# Designing a minibinder against a Fis family transcriptional regulator from Micrococcaceae

Target: MRWESLFDDLESQLQGEIAAQLREEITQSIRAEQATETLAERLEKLAGQMLRLQLGSKLEVSGRLGPLGDGYLCIDSEAADWVINLQALRRLSITAPRAGTRRCRVNRSKIKLPTLLRGIMRDRNRVQICALNGDELAEGTMGQVGKDFLVMLVHPRDEFARDSAVSEQAVIPLDAIGWVVIPKGI

Starting binder: MRFWEFLKFIYDNRGSGNDEDVIRYLVYLYRREGFEAEDAIDLFEFYSDYNGADESSKEKLESELDA

A model of the two together, with the target as the first chain:
């Protein structure tokens, strides 16, 4: 009698159908995640990696990916730290071959841009601020960081400016900022 | 410790964070450097994302910010 063989065949077909359904559910979940992934979510997976960024028309920045925030990323380069508006990012590339041993922590940064800038201001860093297109907006120290703007205390590079009565203050909307450059060692 | 150095230390995972030390630093920023309470809470959440801070530590920070 072949009843045991028939049961084995039916059980194998059922197990195959369950496995196929699970694979389909997994595949559909992966496709949905890939289609809805944001740039910020993608960048979270690149934590600590060496990147090369193209900003504005021709500027290239290389360094290690630092903290991410709402609408910005940080780069730790040899000469400077950078705070970069994601809207100023034209292209990024992963430049260093990883040994594959650093564990990638997927973290959502909760640091808002004004909070980060207030910290930089309190450290009394001299910074350069550029627009999204790369034009310099100001160079100097920040005097105030508001909710959606900052005030730069600008000292012209010509320290012997003829109009000695006024030190320029530049009011810059945060959404006009392409990037902030924070030189190391000075 | 400079603020930027604090961020790099947390982000680089160069050492285990200590919740009490971080709270003390954030309260210092709030009381002495003019950070807002919201800023201190945001910075603590950044630290916690990297270090897994206890819920009691956040409550302690919030208590210090209300004082």
């Amino acid at each position: 009698m072949r009843w045991e063989s028939l049961f084995d065949d039916l059980e194998s077909q059922l197990q195959g159908e369950i496995a196929a359904q699970l694979r389909e559910e997994i595949t559909q979940s992966i496709r949905a995640e890939q289609a809805t992934e944001t740039l910020a979510e993608r960048l979270e997976k690149l934590a600590g990696q060496m990147l090369r960024l193209q900003l504005g028309s021709k500027l290239e920045v290389s360094g290690r990916l630092g903290p991410l925030g709402d609408g910005y990323l940080c780069i730790d380069s040899e000469a400077a730290d950078w705070v970069i508006n994601l809207q100023a990012l034209r292209r990024l590339s992963i430049t260093a071959p990883r040994a594959g041993t650093r564990r990638c922590r997927v973290n959502r940064s909760k640091i808002k841009l004004p909070t980060l800038l207030r910290g930089i201001m309190r450290d009394r860093n001299r910074v350069q601020i550029c627009a999204l297109n790369g034009d310099e907006l100001a160079e100097g120290t920040m005097g105030q960081v508001g909710k959606d703007f900052l005030v730069m205390l600008v000292h012209p590079r010509d320290e012997f400016a003829r109009d000695s009565a006024v030190s320029e203050q530049a009011v810059i909307p945060l959404d006009a900022i392409g990037w902030v450059v924070i030189p190391k060692g000075i | 410790m400079r603020f930027w150095e604090f961020l790099k230390f947390i982000y680089d995972n160069r050492g285990s964070g200590n919740d009490e030390d971080v709270i003390r630093y954030l309260v210092y920023l709030y009381r002495r450097e003019g950070f807002e309470a919201e800023d201190a809470i945001d910075l603590f959440e950044f630290y916690s994302d990297y270090n897994g801070a206890d819920e009691s530590s956040k409550e302690k920070l919030e208590s210090e910010l209300d004082a």

The site on the regulator included a helix (P114 to D123), the loop before it (N107 to K112), and strand residues such as P67, D81 and V83. The 67-residue binder met it mainly with helices 1 and 3. All structures and binding changes here came from computer prediction, and none was measured. Each mutant was made from the working design, the best so far, and compared with it. Edited positions always belong to the binder.

## The contact faces of helices 3 and 1

The first mutant was D49S, in helix 3, where the aspartate had rested against target N107. Predicted affinity went up, and D49S entered the working design. The serine lay against target R108 and S109, with a backbone hydrogen bond to R108, while binder D42 picked up hydrogen bonds to target K112 and T115. A smaller, neutral side chain probably let the helix settle better against this loop.

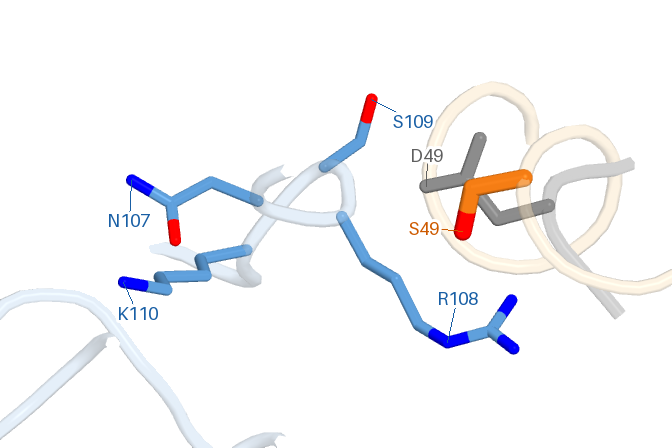
D49S beside target N107, R108 and S109, with the old side chain gray, the new one orange and target residues blue. Here and below, any dashes link polar atoms that lie close in one sampled model; the text counts only contacts that most of the models share.

In L7E/D42N, the leucine had touched target I111, and the aspartate had formed a salt bridge with target K112 and hydrogen bonds to its backbone and to T115. This mutant was predicted to be a much weaker binder. E7 sat against target P67 and I111, and N42 still made hydrogen bonds but no salt bridge. Either a charge among nonpolar residues or the lost ion pair could have been responsible.

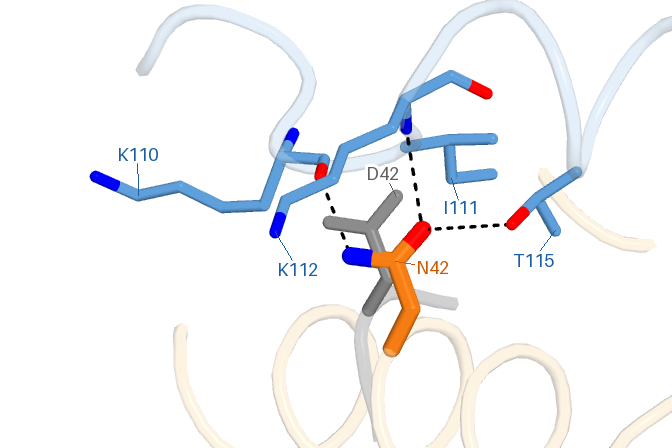
The D42N edit of L7E/D42N, with target K110, I111, K112 and T115.

F3L changed a helix 1 phenylalanine that had packed against target L116 and G119, its backbone hydrogen-bonded to D123. The modelled consequence for complex formation was a large loss. Leucine kept G119 and the backbone bond but no longer reached L116, and binder W4 lost its contacts with target I120, D123 and I182. The broad ring apparently both filled this spot and helped seat its neighbour.

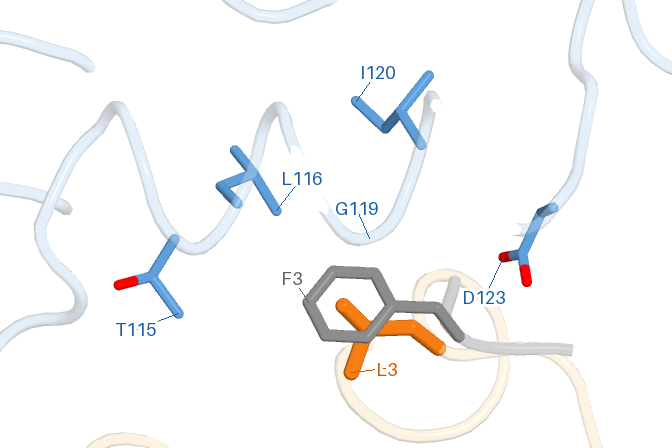
F3L with target L116, G119, I120 and D123.

D39E lengthened a helix 3 residue that had touched target T115 and R118, hydrogen-bonding to the former and forming a salt bridge with the latter. With this edit, the binder was predicted to hold the target far more firmly, and it was carried forward. Glutamate kept both polar interactions. Binder E38 regained a salt bridge with target K112, although D42 lost its hydrogen bonds. The extra methylene may have allowed a more relaxed reach to R118, but the contacts alone did not explain so large a gain.

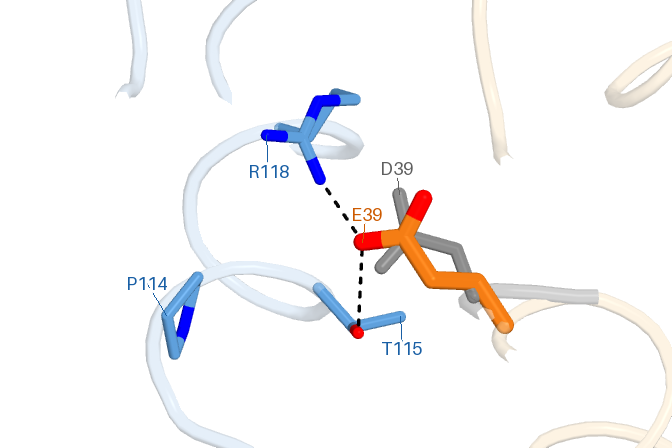
D39E with target P114, T115 and R118.

## The N-terminus, the loop before helix 3, and helix 2

M1Q/F35Q combined edits at M1, which had no lasting target contact, and F35, a loop residue lying on target T115 and R118. Predicted affinity fell steeply. The complex could not be modelled reliably, so there were no new contacts to read. Replacing a packed ring with a polar amide was a plausible cause, but the edit at position 1 could also have contributed.

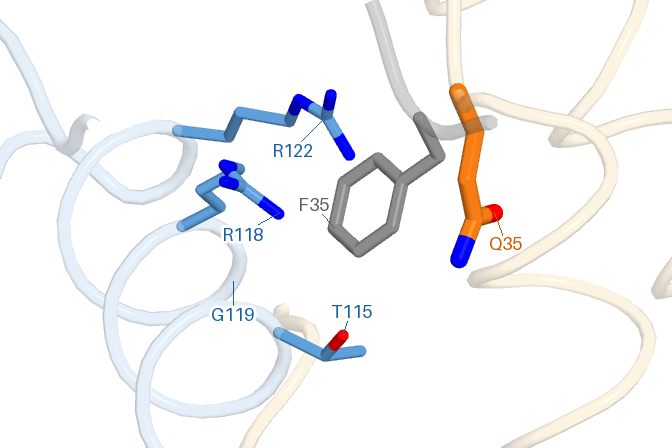
The F35Q edit of M1Q/F35Q, with target T115, R118, G119 and R122.

R2K swapped one basic residue for another, where arginine had leaned on target D123 and hydrogen-bonded to its backbone. The result was a weaker binder in the prediction. Lysine made the same contacts, while binder L7 lost target I111 and binder E38 lost its salt bridge to K112. Arginine's flat guanidinium group may have steadied this end better, though the local contacts showed no difference.

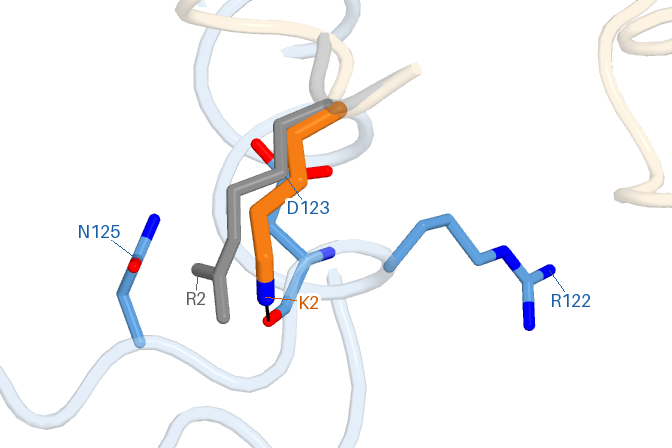
R2K near target R122, D123 and N125.

Y25M altered a helix 2 tyrosine with no regular contact with the target. The computed effect on binding was a large loss. Methionine did not engage the target either, but binder E33 and F35 lost their packing against target R122 and T115, respectively, and binder E39 gained a salt bridge to R122. The tyrosine may have supported the binder's own fold and so positioned that loop.

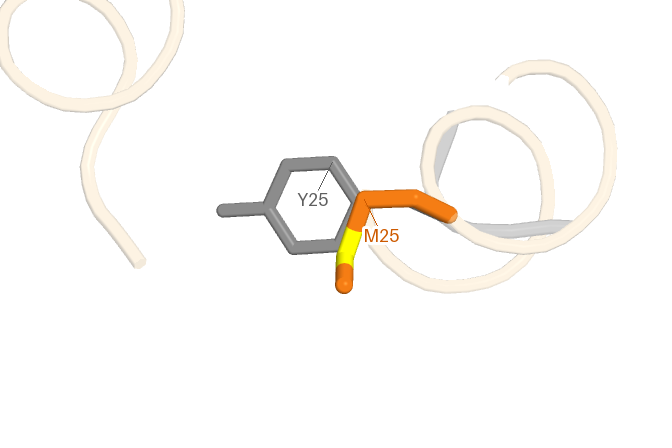
Y25M, with the old binder laid onto the new pose and no target residue near enough to draw.

M1I changed only the first residue, where methionine had stayed clear of the target. The binder's predicted grip loosened. Isoleucine stayed clear too, and binder L7 slipped off target I111. That small, distant change offered no convincing explanation.

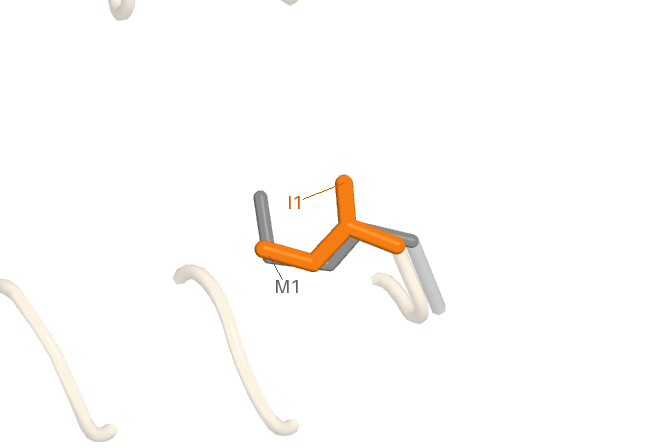
M1I, with no target residue close enough to be shown.

## Helix 1 and the flanks of the target helix

In Y11F/D42E, the tyrosine had packed on target L65, G66 and P67 and hydrogen-bonded to the backbone of G48 and L65. The aspartate's remaining contact had been its salt bridge with target K112. Predicted affinity rose, and both edits joined the working design.

F11 gave up the hydrogen bonds and lay on target A47, G66 and P67. E42 traded the salt bridge for packing against target I111, K112 and T115, plus hydrogen bonds to the K112 backbone and to T115. Glutamate's reach may have suited that corner, or a plain ring the small residues around P67. Neither edit was tried alone, so the credit could not be divided.

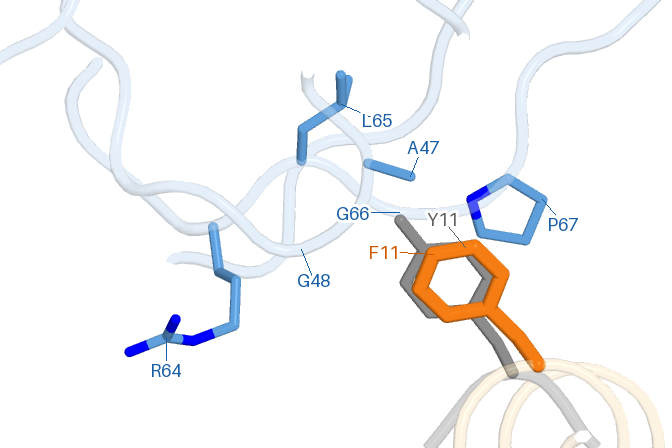
The Y11F edit of Y11F/D42E, with target A47, G48, L65, G66 and P67.

E33D shortened a loop residue that had packed against target R122 and hydrogen-bonded to it through the backbone. This mutant was a weaker binder by prediction. Aspartate kept both interactions, and the only contact lost was a distant backbone hydrogen bond from binder E45 to target S109. The reason for the drop was unclear.

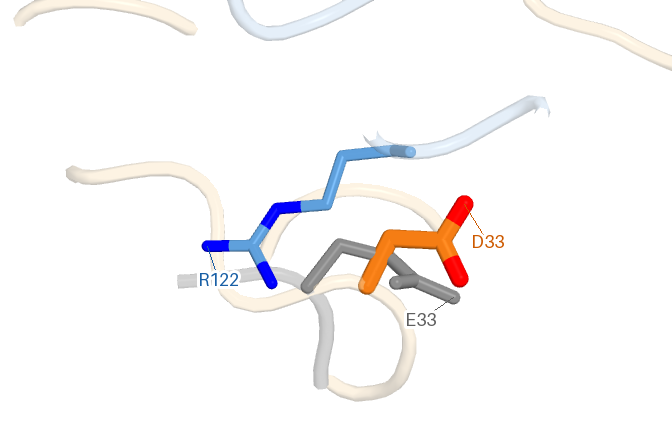
E33D next to target R122.

W4M replaced a tryptophan that had nestled among target D81, V83, L116, I120 and I182, with a hydrogen bond to D81 and another from its backbone to D123. The predicted outcome was a loss of binding. Methionine touched only D81 and I120 and made neither hydrogen bond. A slim, flexible chain presumably could not fill the pocket as the indole had, and it had no ring NH to offer D81.

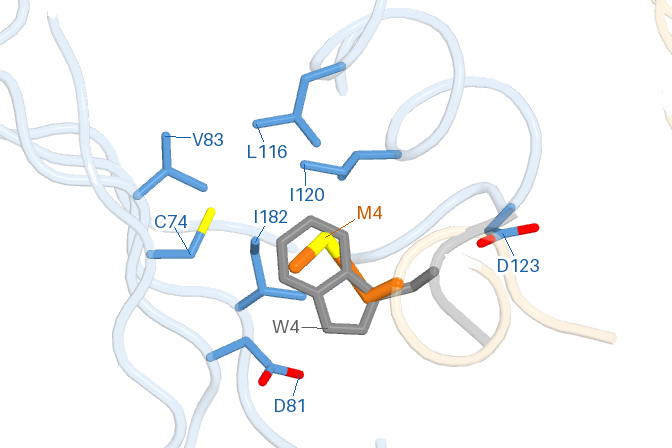
W4M among target C74, D81, V83, L116, I120, D123 and I182.

M1P put proline in place of the N-terminal methionine, which still had no stable partner on the target. The binder was expected to hold on much less firmly. Proline did touch target D123 and N125, but binder R2 stopped packing on D123, and binder L7 and E42 both lost target I111. The new contact may have displaced better ones. Since isoleucine had also scored below methionine, an effect on the start of helix 1 was possible too.

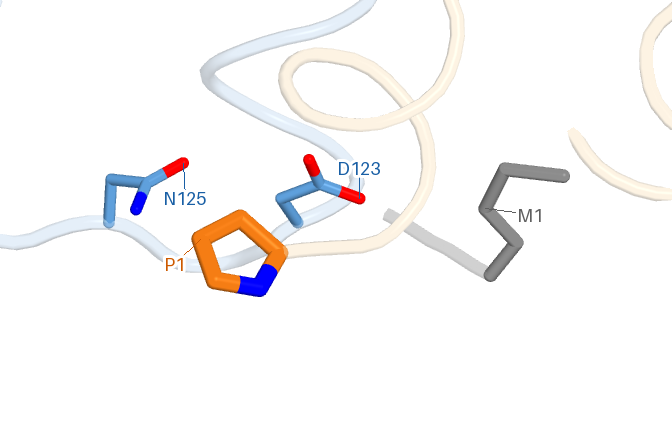
M1P near target D123 and N125, with the old binder laid onto the new pose.

F3R returned to the phenylalanine covering target L116 and G119. Predicted affinity dropped sharply, and no trustworthy bound structure emerged. A charged side chain was probably a poor match for this nonpolar patch. As even hydrophobic leucine had fared badly, the ring's shape seemed to matter too.

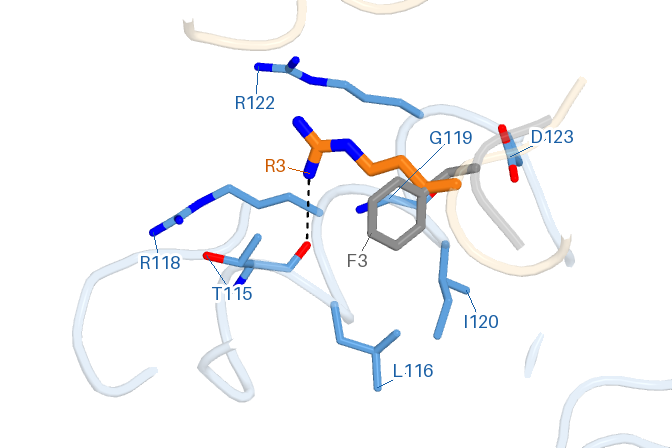
F3R with target T115, L116, G119, I120 and D123.

## The binder's loops and the acidic face of helix 3

G15P/E36L changed two loop residues, neither in steady contact with the target. The pair made a far weaker binder in the model. Both new residues stayed off the target, and the only contact changes were between binder R2 and target D123, too little to explain the result. Proline may have strained a turn that needed glycine, or leucine may have been poorly suited to its loop.

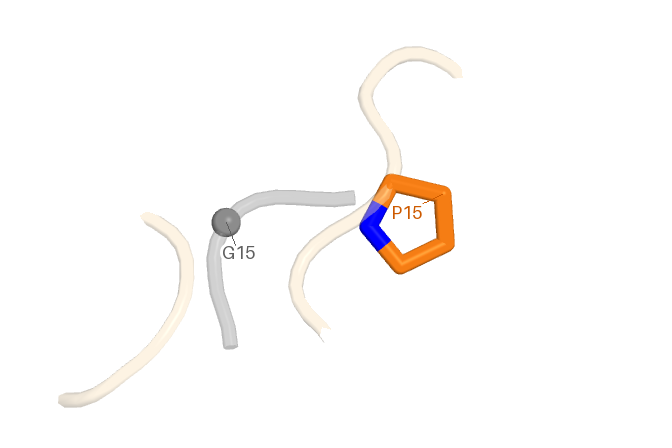
The G15P edit of G15P/E36L, with the old binder laid onto the new pose and no target residue in range.

E39M removed the charge from a side chain that had lain on target T115 and R118 and formed a salt bridge with R118. The computed result was a loss of affinity. Methionine kept the packing without the salt bridge, and binder E33 came away from target R122. Taken with D39E, this suggested that the position needed both length and negative charge.

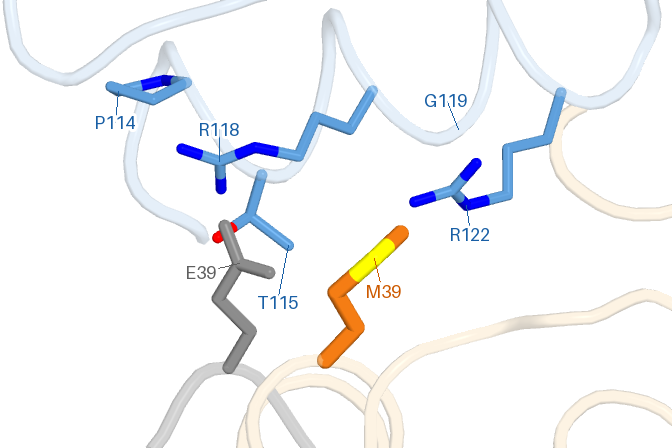
E39M with target T115, R118, G119 and R122.

E42L replaced the glutamate that had packed on target I111, K112 and T115 and hydrogen-bonded to the K112 backbone and to T115. The binder was predicted to hold the target far less firmly. Leucine still touched I111 and T115 but could not make those hydrogen bonds. The whole binder shifted, and its K8 lost the salt bridge to target D76. The carboxylate had likely helped fix helix 3 in place.

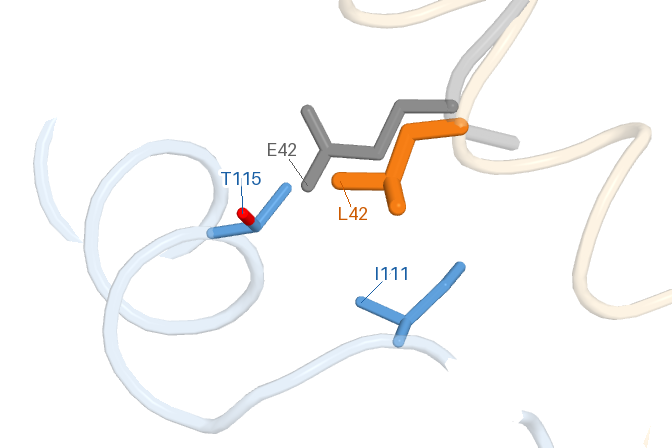
E42L beside target I111 and T115, with the old binder laid onto the new pose.

## What this target wants from a binder

The best design carried Y11F/D39E/D42E/D49S. Its interface was modelled with confidence, and its predicted binding was far better than that of the starting binder.

Final binder: MRFWEFLKFIFDNRGSGNDEDVIRYLVYLYRREGFEAEEAIELFEFYSSYNGADESSKEKLESELDA

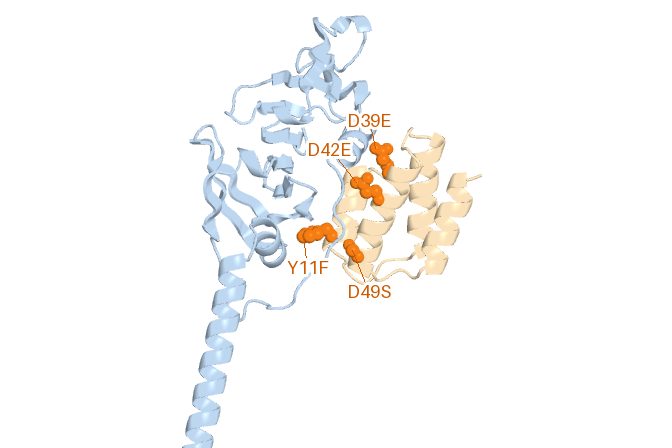
The final complex, with the target pale blue, the binder pale orange and side chains that differ from the start as orange spheres.

On helix 1, the predictions favored large aromatics: F3 over target L116 and G119, and W4 in the pocket by D81, V83 and I120. Position 11 lay against target P67, and its tyrosine hydroxyl was dispensable, at least alongside D42E.

On helix 3, they favored long acidic side chains, with E39 paired with target R118 and E42 hydrogen-bonded to T115 and the K112 backbone. Small, neutral S49 suited the loop at target R108. Binder K8, paired with target D76 and D81, and binder L43 and F46, packed on target I111, also carried the interface but were never varied.

The predictions argued against shrinking the aromatics at 3 and 4, putting a charge at 3, or making 39 or 42 nonpolar. They also favored leaving binder R2 and E33 alone, since even conservative swaps lost ground, and keeping M1 and Y25, although neither steadily touched the target.